# Mutating a minibinder against a Paracoccus copper(I)-binding protein

The target is a copper(I)-binding protein from Paracoccus. Its site is a surface made mostly of strands, with methionines and histidines among charged residues and loops. The binder has 87 residues and three helices.

Target sequence: MKSFIPALAIALMPLAAAAEGTVSVHDGYARGANPKSGAAFMVIENAGTTACTLMGATSDAADKAELHTSRDERGVMKMVATGPIEIGPGSSHELARGGDHVMLMGLKAPLKDGETVPLVLDFGDCGLIHIALPVDNQRKPGAAGADDGDHAGHGTMTH

Starting binder: DDDDDGYSLSERMAMLMYVLIEVKDMAEERRDRRFARRMRRLMRRLSRLQEKYDRRGYLSDDELRELRRIAEEYGDVMREFRRKYGL

Computed backbone of the complex, before any changes:
Amino acid sequence: MKSFIPALAIALMPLAAAAEGTVSVHDGYARGANPKSGAAFMVIENAGTTACTLMGATSDAADKAELHTSRDERGVMKMVATGPIEIGPGSSHELARGGDHVMLMGLKAPLKDGETVPLVLDFGDCGLIHIALPVDNQRKPGAAGADDGDHAGHGTMTH
Amino acid sequence: DDDDDGYSLSERMAMLMYVLIEVKDMAEERRDRRFARRMRRLMRRLSRLQEKYDRRGYLSDDELRELRRIAEEYGDVMREFRRKYGL
């Protein structure tokens, strides 16, 4: 009764259907601010039909991970917690330098180029996403969402 | 003290260091060596406080006052920087 390669392929392909109404993450990287702190950046996409809310994050690489943003208050850039971040249905949201990001505090080791940072993103009812972010201390501001391929400068940001 | 925002002292220093580094990078991109040096000086002062905290688990009252001075000076430098560049 092995019959339908198309049907079998469709059944295996519903990993996308199992991801239906859930979020995905791409173009992620981490950067060290100094030996004890860093940040993670990424693009979050909600391909589902309902909103999903990023409630928070955790990482084994740090004592605390928290959703933060850079906010301009009367000419002074400040770092403030965002609280939960909603990603509407069919929408994407960028965590980028100068904007929303995951702050990593109390790093257990400095973030070195060529390593990865484990991160768990909690999307509440939309589930958990486990990712491993490459460390890229050389990525320039405004390059969030760029390809993950062309990094040079290993070890340059060692603290 | 008055700094009851739910962050530990270590976390507040990490958050401040992040923005100092970002503003230093902005100054370097503009080749503004004066502002970059001022930011690097603030970063060094903050790093010394972070190192003391890492060793001892606390800062003295004088060191807490220094942390406040670093944050205040950062605010002044950043406002000056934004005025200069129309940001």

All structures and binding effects described here come from computational prediction, and none has been measured at the bench. Each variant is built on the current lead, initially the starting binder.

## 1. M15T

With M15T, predicted binding deteriorates versus the current lead. Met15, on binder helix 1, rests against target His68 and Met79. Threonine keeps Met79 and picks up Met103 but loses His68, while binder Tyr7 gains contact with target Ala81. Methionine's longer reach may matter here, and it stays.

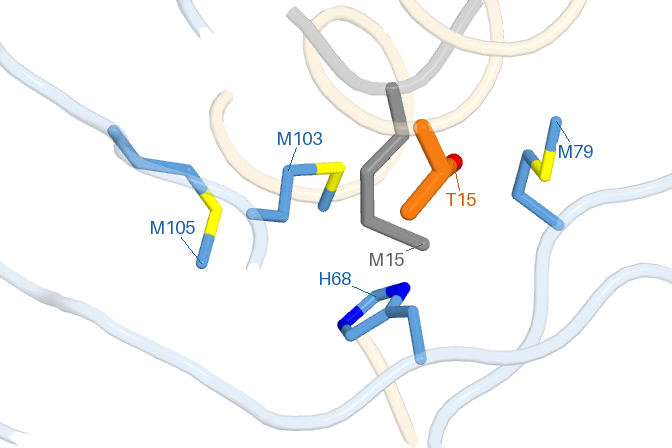
M15T, with the old side chain in gray, the new one in orange, and target His68, Met79, Met103 and Met105 in blue. Only one of the repeated predictions is pictured each time, with dashes for its possible hydrogen bonds; the text follows the consensus of the predictions, so the two can differ.

## 2. V19N

In the model, V19N leaves the binder about as sticky toward the target as before. Valine lies against target Met77, Lys78 and Met79, which asparagine only grazes. New packing of binder Met17 and Met78 against target Ala33 and Met77, respectively, may compensate. The lead keeps Val19.

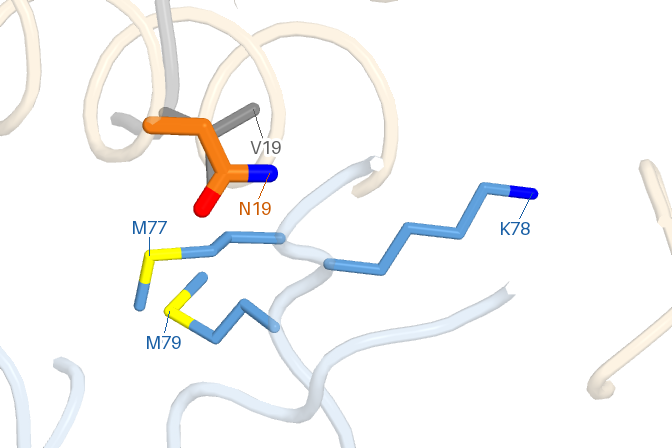
V19N beside target Met77, Lys78 and Met79.

## 3. A14K

As a variant of the current lead, A14K is predicted to be a weaker binder. Alanine sits against target Met105, whereas lysine merely brushes Lys36, Ser37 and Met103. The binder shifts, and its Asp54 loses the salt bridge to target Lys36. A long, charged side chain probably fits poorly here, and Ala14 stays.

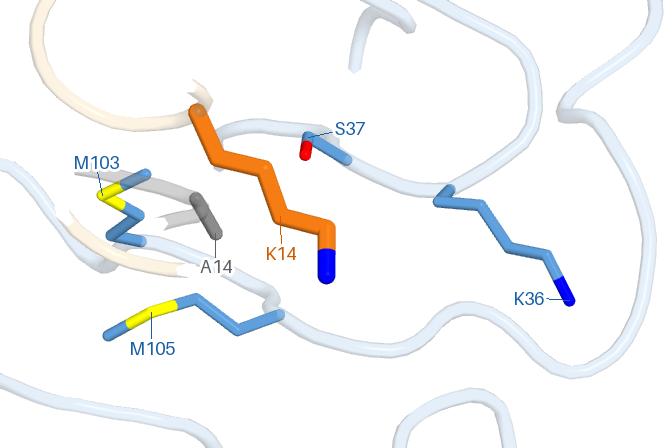
A14K with target Lys36, Ser37, Met103 and Met105.

## 4. Y18F

Modeling suggests that, upon Y18F, the binder roughly retains its affinity. Tyrosine contacts target Ala39, Met79, His101 and Met103. Phenylalanine keeps Ala39 and Met103 and trades the others for Ala33, Ser37 and Gly38. The hydroxyl seems dispensable in this background, but the lead is unchanged.

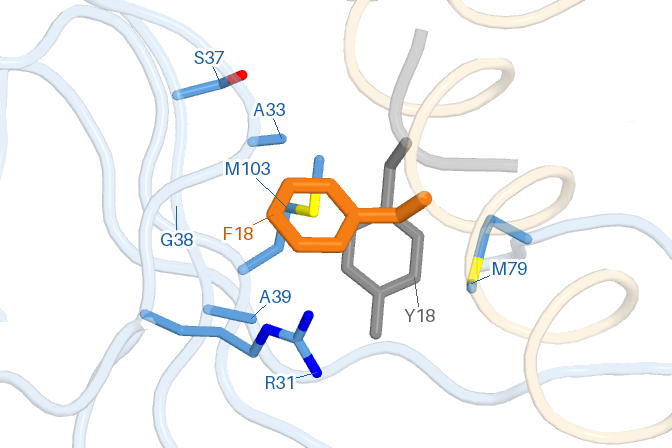
Y18F among target Ala33, Ser37, Gly38, Ala39, Met79 and Met103.

## 5. Y18R

The Y18R mutant is expected to bind far less avidly than the current lead. The model cannot place this binder reliably, so there are no new contacts to interpret. Replacing an aromatic ring with a charge on a largely nonpolar patch is a plausible cause. Tyr18 stays.

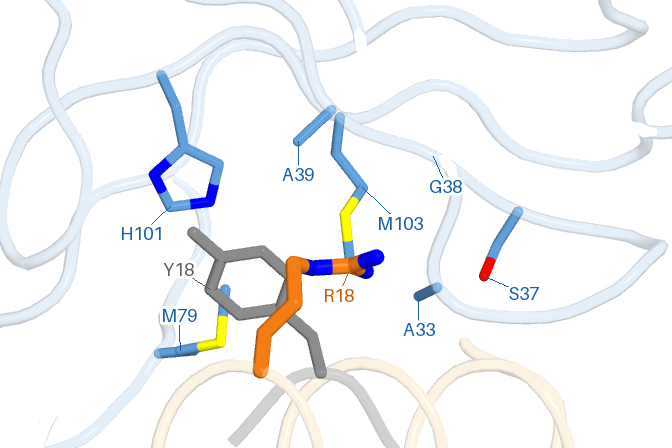
Y18R with target Ala39, Met79, His101 and Met103.

## 6. M78S

Carrying M78S, the binder is now predicted to bind more readily. Met78, on binder helix 3, only skims target Gly75, Val76 and Met77. Serine settles against Val76 and hydrogen-bonds to the Met77 backbone, suggesting that a small polar group suits this stretch of strand. The gain comes although binder Met17 leaves target Asn34 and binder Asp54 loses its salt bridge to target Lys36. This variant becomes the current lead.

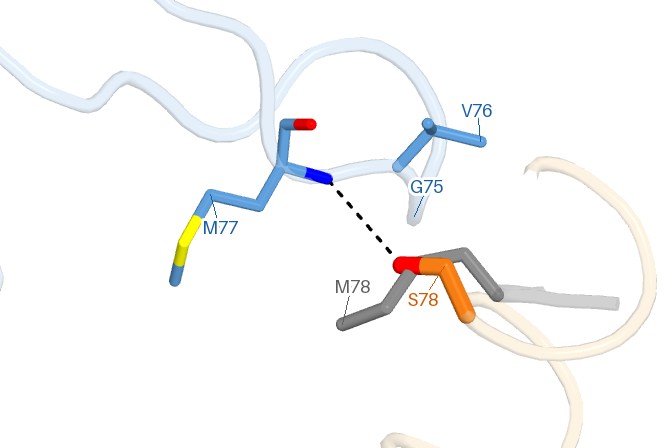
M78S beside target Gly75, Val76 and Met77.

## 7. I21F

With I21F, computed binding deteriorates sharply versus the current lead. Isoleucine rests on target Ala33, and with phenylalanine no trustworthy binding arrangement emerges. The rigid ring may be too bulky where binder helix 1 meets this strand. The mutation is dropped.

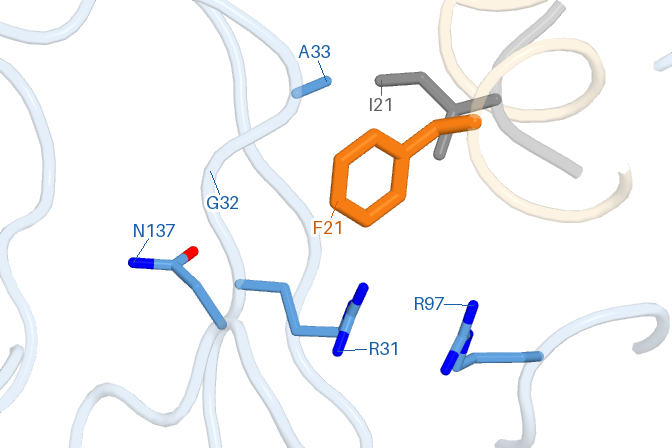
I21F with target Arg31, Gly32, Ala33 and Arg97.

## 8. S78N

In the model, S78N renders the binder less sticky. Asparagine preserves the hydrogen bond to the target Met77 backbone but gives up the packing against Val76, and binder Arg79 loses target Gly75. Serine's compactness probably counts alongside its hydrogen bond, and Ser78 stays.

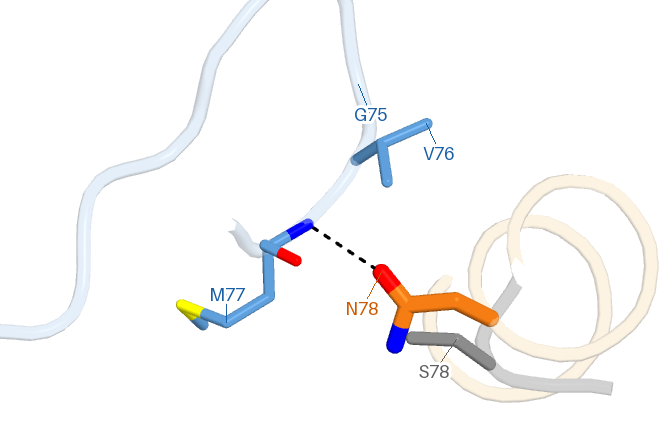
S78N next to target Gly75, Val76 and Met77.

## 9. E22L

The E22L variant is a stronger predicted binder than the current lead. In that lead, Glu22 touches target Arg97 and hydrogen-bonds to the Gly98 backbone. Leucine forfeits the bond but nestles against both residues and reaches target Met77. Nonpolar packing seems to be worth more here than the polar contact. The current lead is now M78S+E22L.

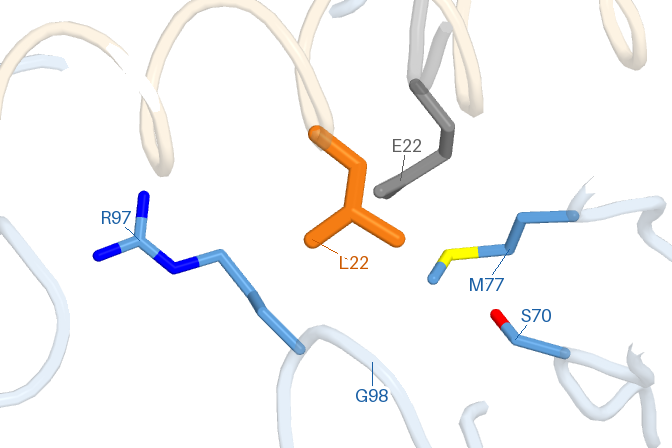
E22L among target Ser70, Met77, Arg97 and Gly98.

## 10. E29R

Modeling suggests that the binder loses affinity upon E29R. Glutamate lies against target Pro141, while arginine contacts Asp147 instead. Target Arg97 also loses its packing with binder Leu22 and its salt bridge with binder Asp25. The charge reversal may unsettle that basic part of the site. Glu29 stays.

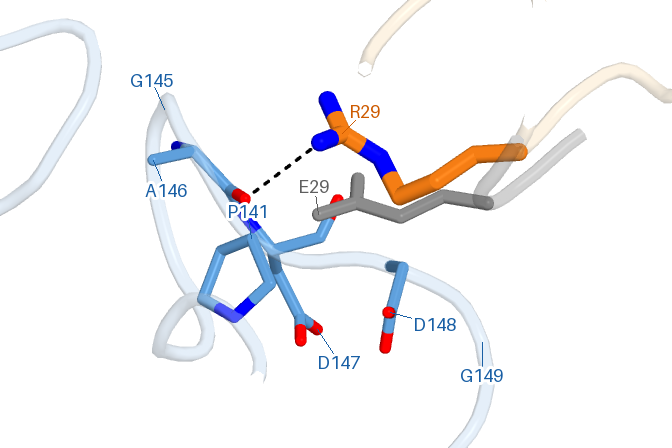
E29R with target Pro141 and the stretch from Gly145 to Gly149.

## 11. Y18W

The Y18W mutant is expected to bind much less avidly than the current lead, where Tyr18 also reaches target Phe41 and hydrogen-bonds to His101. Tryptophan keeps Ala39 and Met103 but abandons Phe41, Met79 and His101 for Arg31, Ala33 and Gly38, bonding to the Gly38 backbone. Binder Met17 loses target Ala33. Since phenylalanine makes a similar move at little cost, ring size is the likelier problem. The mutation is dropped.

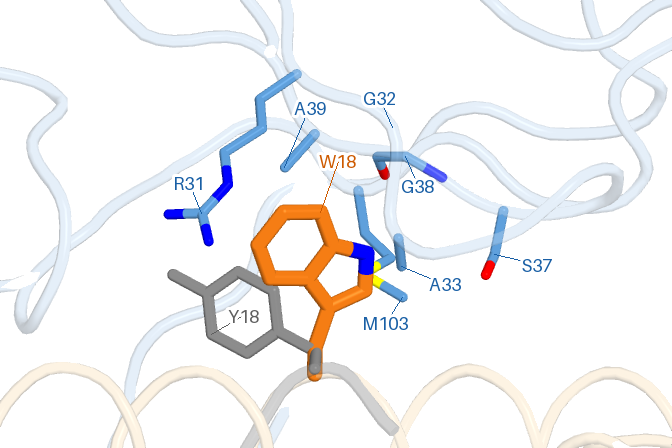
Y18W among target Arg31, Ala33, Gly38, Ala39 and Met103.

## 12. E11D

Carrying E11D, the binder is predicted to bind less readily. Both acids form a salt bridge with target Lys64 and lean on Met105, so the contacts do not explain the loss. Glu11 stays.

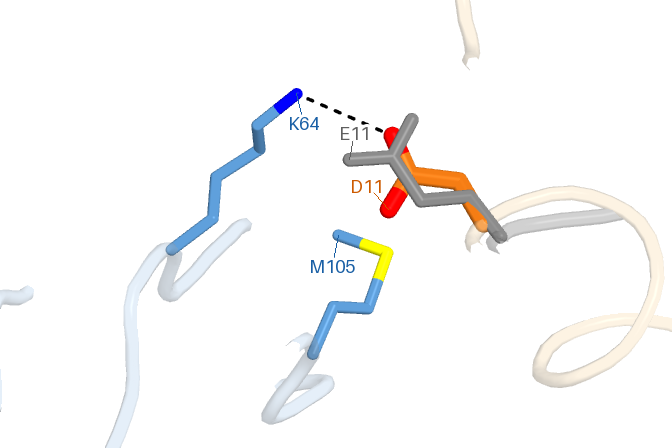
E11D beside target Lys64 and Met105.

## 13. I21L

With I21L, predicted binding holds about steady. Leucine keeps target Ala33 and adds Arg31. Elsewhere, binder Ala14 and Met15 gain target Met105 and binder Met17 regains target Asn34, while binder Val19 loses target Lys78. An aliphatic residue of the same size appears acceptable, but the lead keeps Ile21.

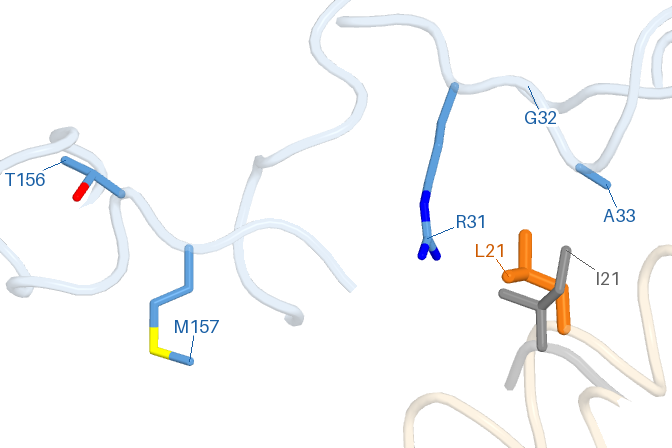
I21L with target Arg31, Gly32, Ala33, Thr156 and Met157.

## 14. E29K

In the model, E29K renders the binder far less sticky. Lysine exchanges target Pro141 for Ala144, and binder Leu22 again parts from target Arg97. Relieving a like-charge approach between binder Lys24 and target Arg31 does not rescue it. Positive charge seems unwelcome at position 29, though the contacts leave unclear why lysine costs more than arginine. Glu29 stays.

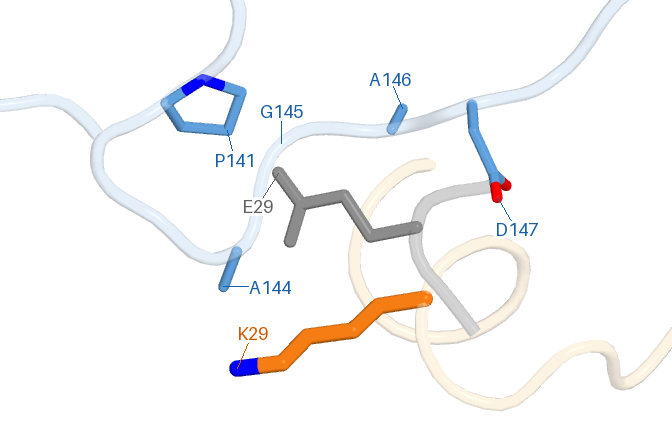
E29K with target Pro141 and the stretch from Ala144 to Asp147.

## 15. Y7H

As a variant of the current lead, Y7H is computed to be a weaker binder. Tyr7, in a binder loop, lies against target Glu66 and His68 and hydrogen-bonds to both. Histidine holds only Glu66, probably because it is shorter, and binder Met17 loses target Ala33. Tyr7 stays.

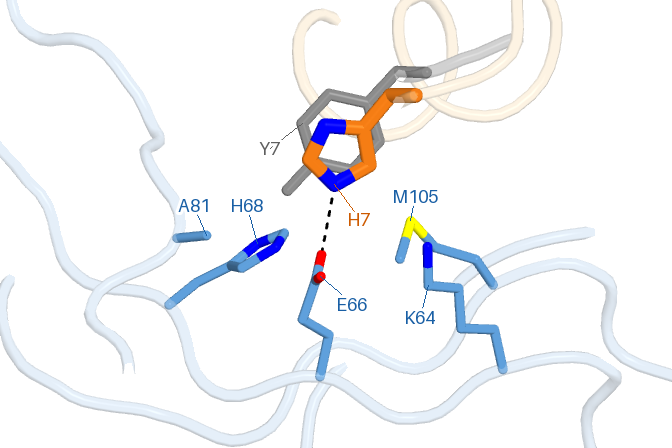
Y7H near target Lys64, Glu66, His68 and Ala81.

## 16. L22H

Modeling suggests that the binder loses affinity upon L22H. Histidine retains target Met77 and Gly98 but not Arg97. Its flat, polar ring may fill this space less well than branched leucine does. Leu22 stays.

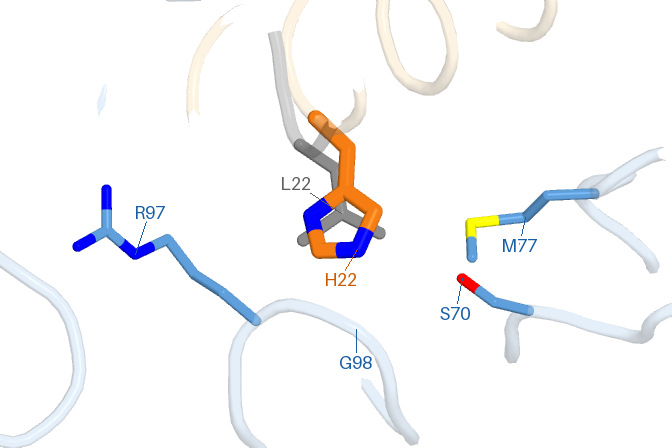
L22H among target Ser70, Met77, Arg97 and Gly98.

## The resulting design

The best design is M78S+E22L. It is predicted to bind far better than the starting binder, and its interface is modeled with confidence.

Final binder: DDDDDGYSLSERMAMLMYVLILVKDMAEERRDRRFARRMRRLMRRLSRLQEKYDRRGYLSDDELRELRRIAEEYGDVSREFRRKYGL

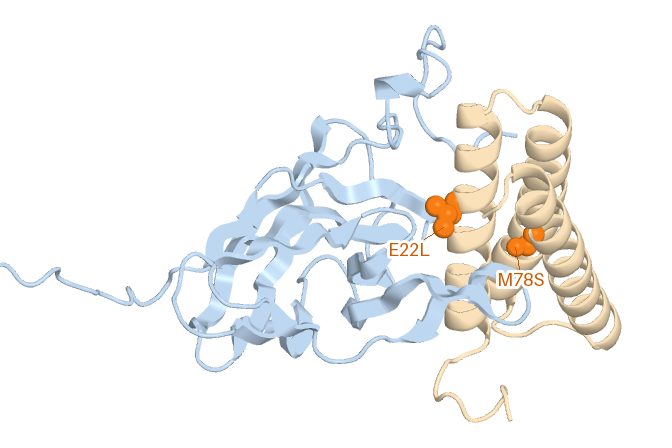
The whole final complex, with the target in pale blue, the binder in pale orange, and the M78S+E22L side chains as orange spheres.

## What this target wants from a binder

The predictions favor a nonpolar face on binder helix 1. It needs a six-membered aromatic ring at 18, methionine over threonine at 15, isoleucine or leucine at 21, and leucine at 22 against target Met77, Arg97 and Gly98. Binder position 19 accepts valine or asparagine. On helix 3, they favor a small hydrogen-bonding residue at 78, which joins binder Tyr74 in holding the target Met77 backbone.

Around this core, they favor tyrosine at binder position 7 and glutamate at 11 and 29. Salt bridges from binder Asp25 to target Arg31 and Arg97, and from binder Arg82 to target Asp72, are also modeled, though no variant tests them directly.

The largest predicted losses, and so the main things to avoid, come from arginine or tryptophan at 18, phenylalanine at 21 and lysine at 29. Lysine at 14, arginine at 29, histidine at 22, asparagine at 78 and the shorter side chains tried at 7 and 11 are also disfavored.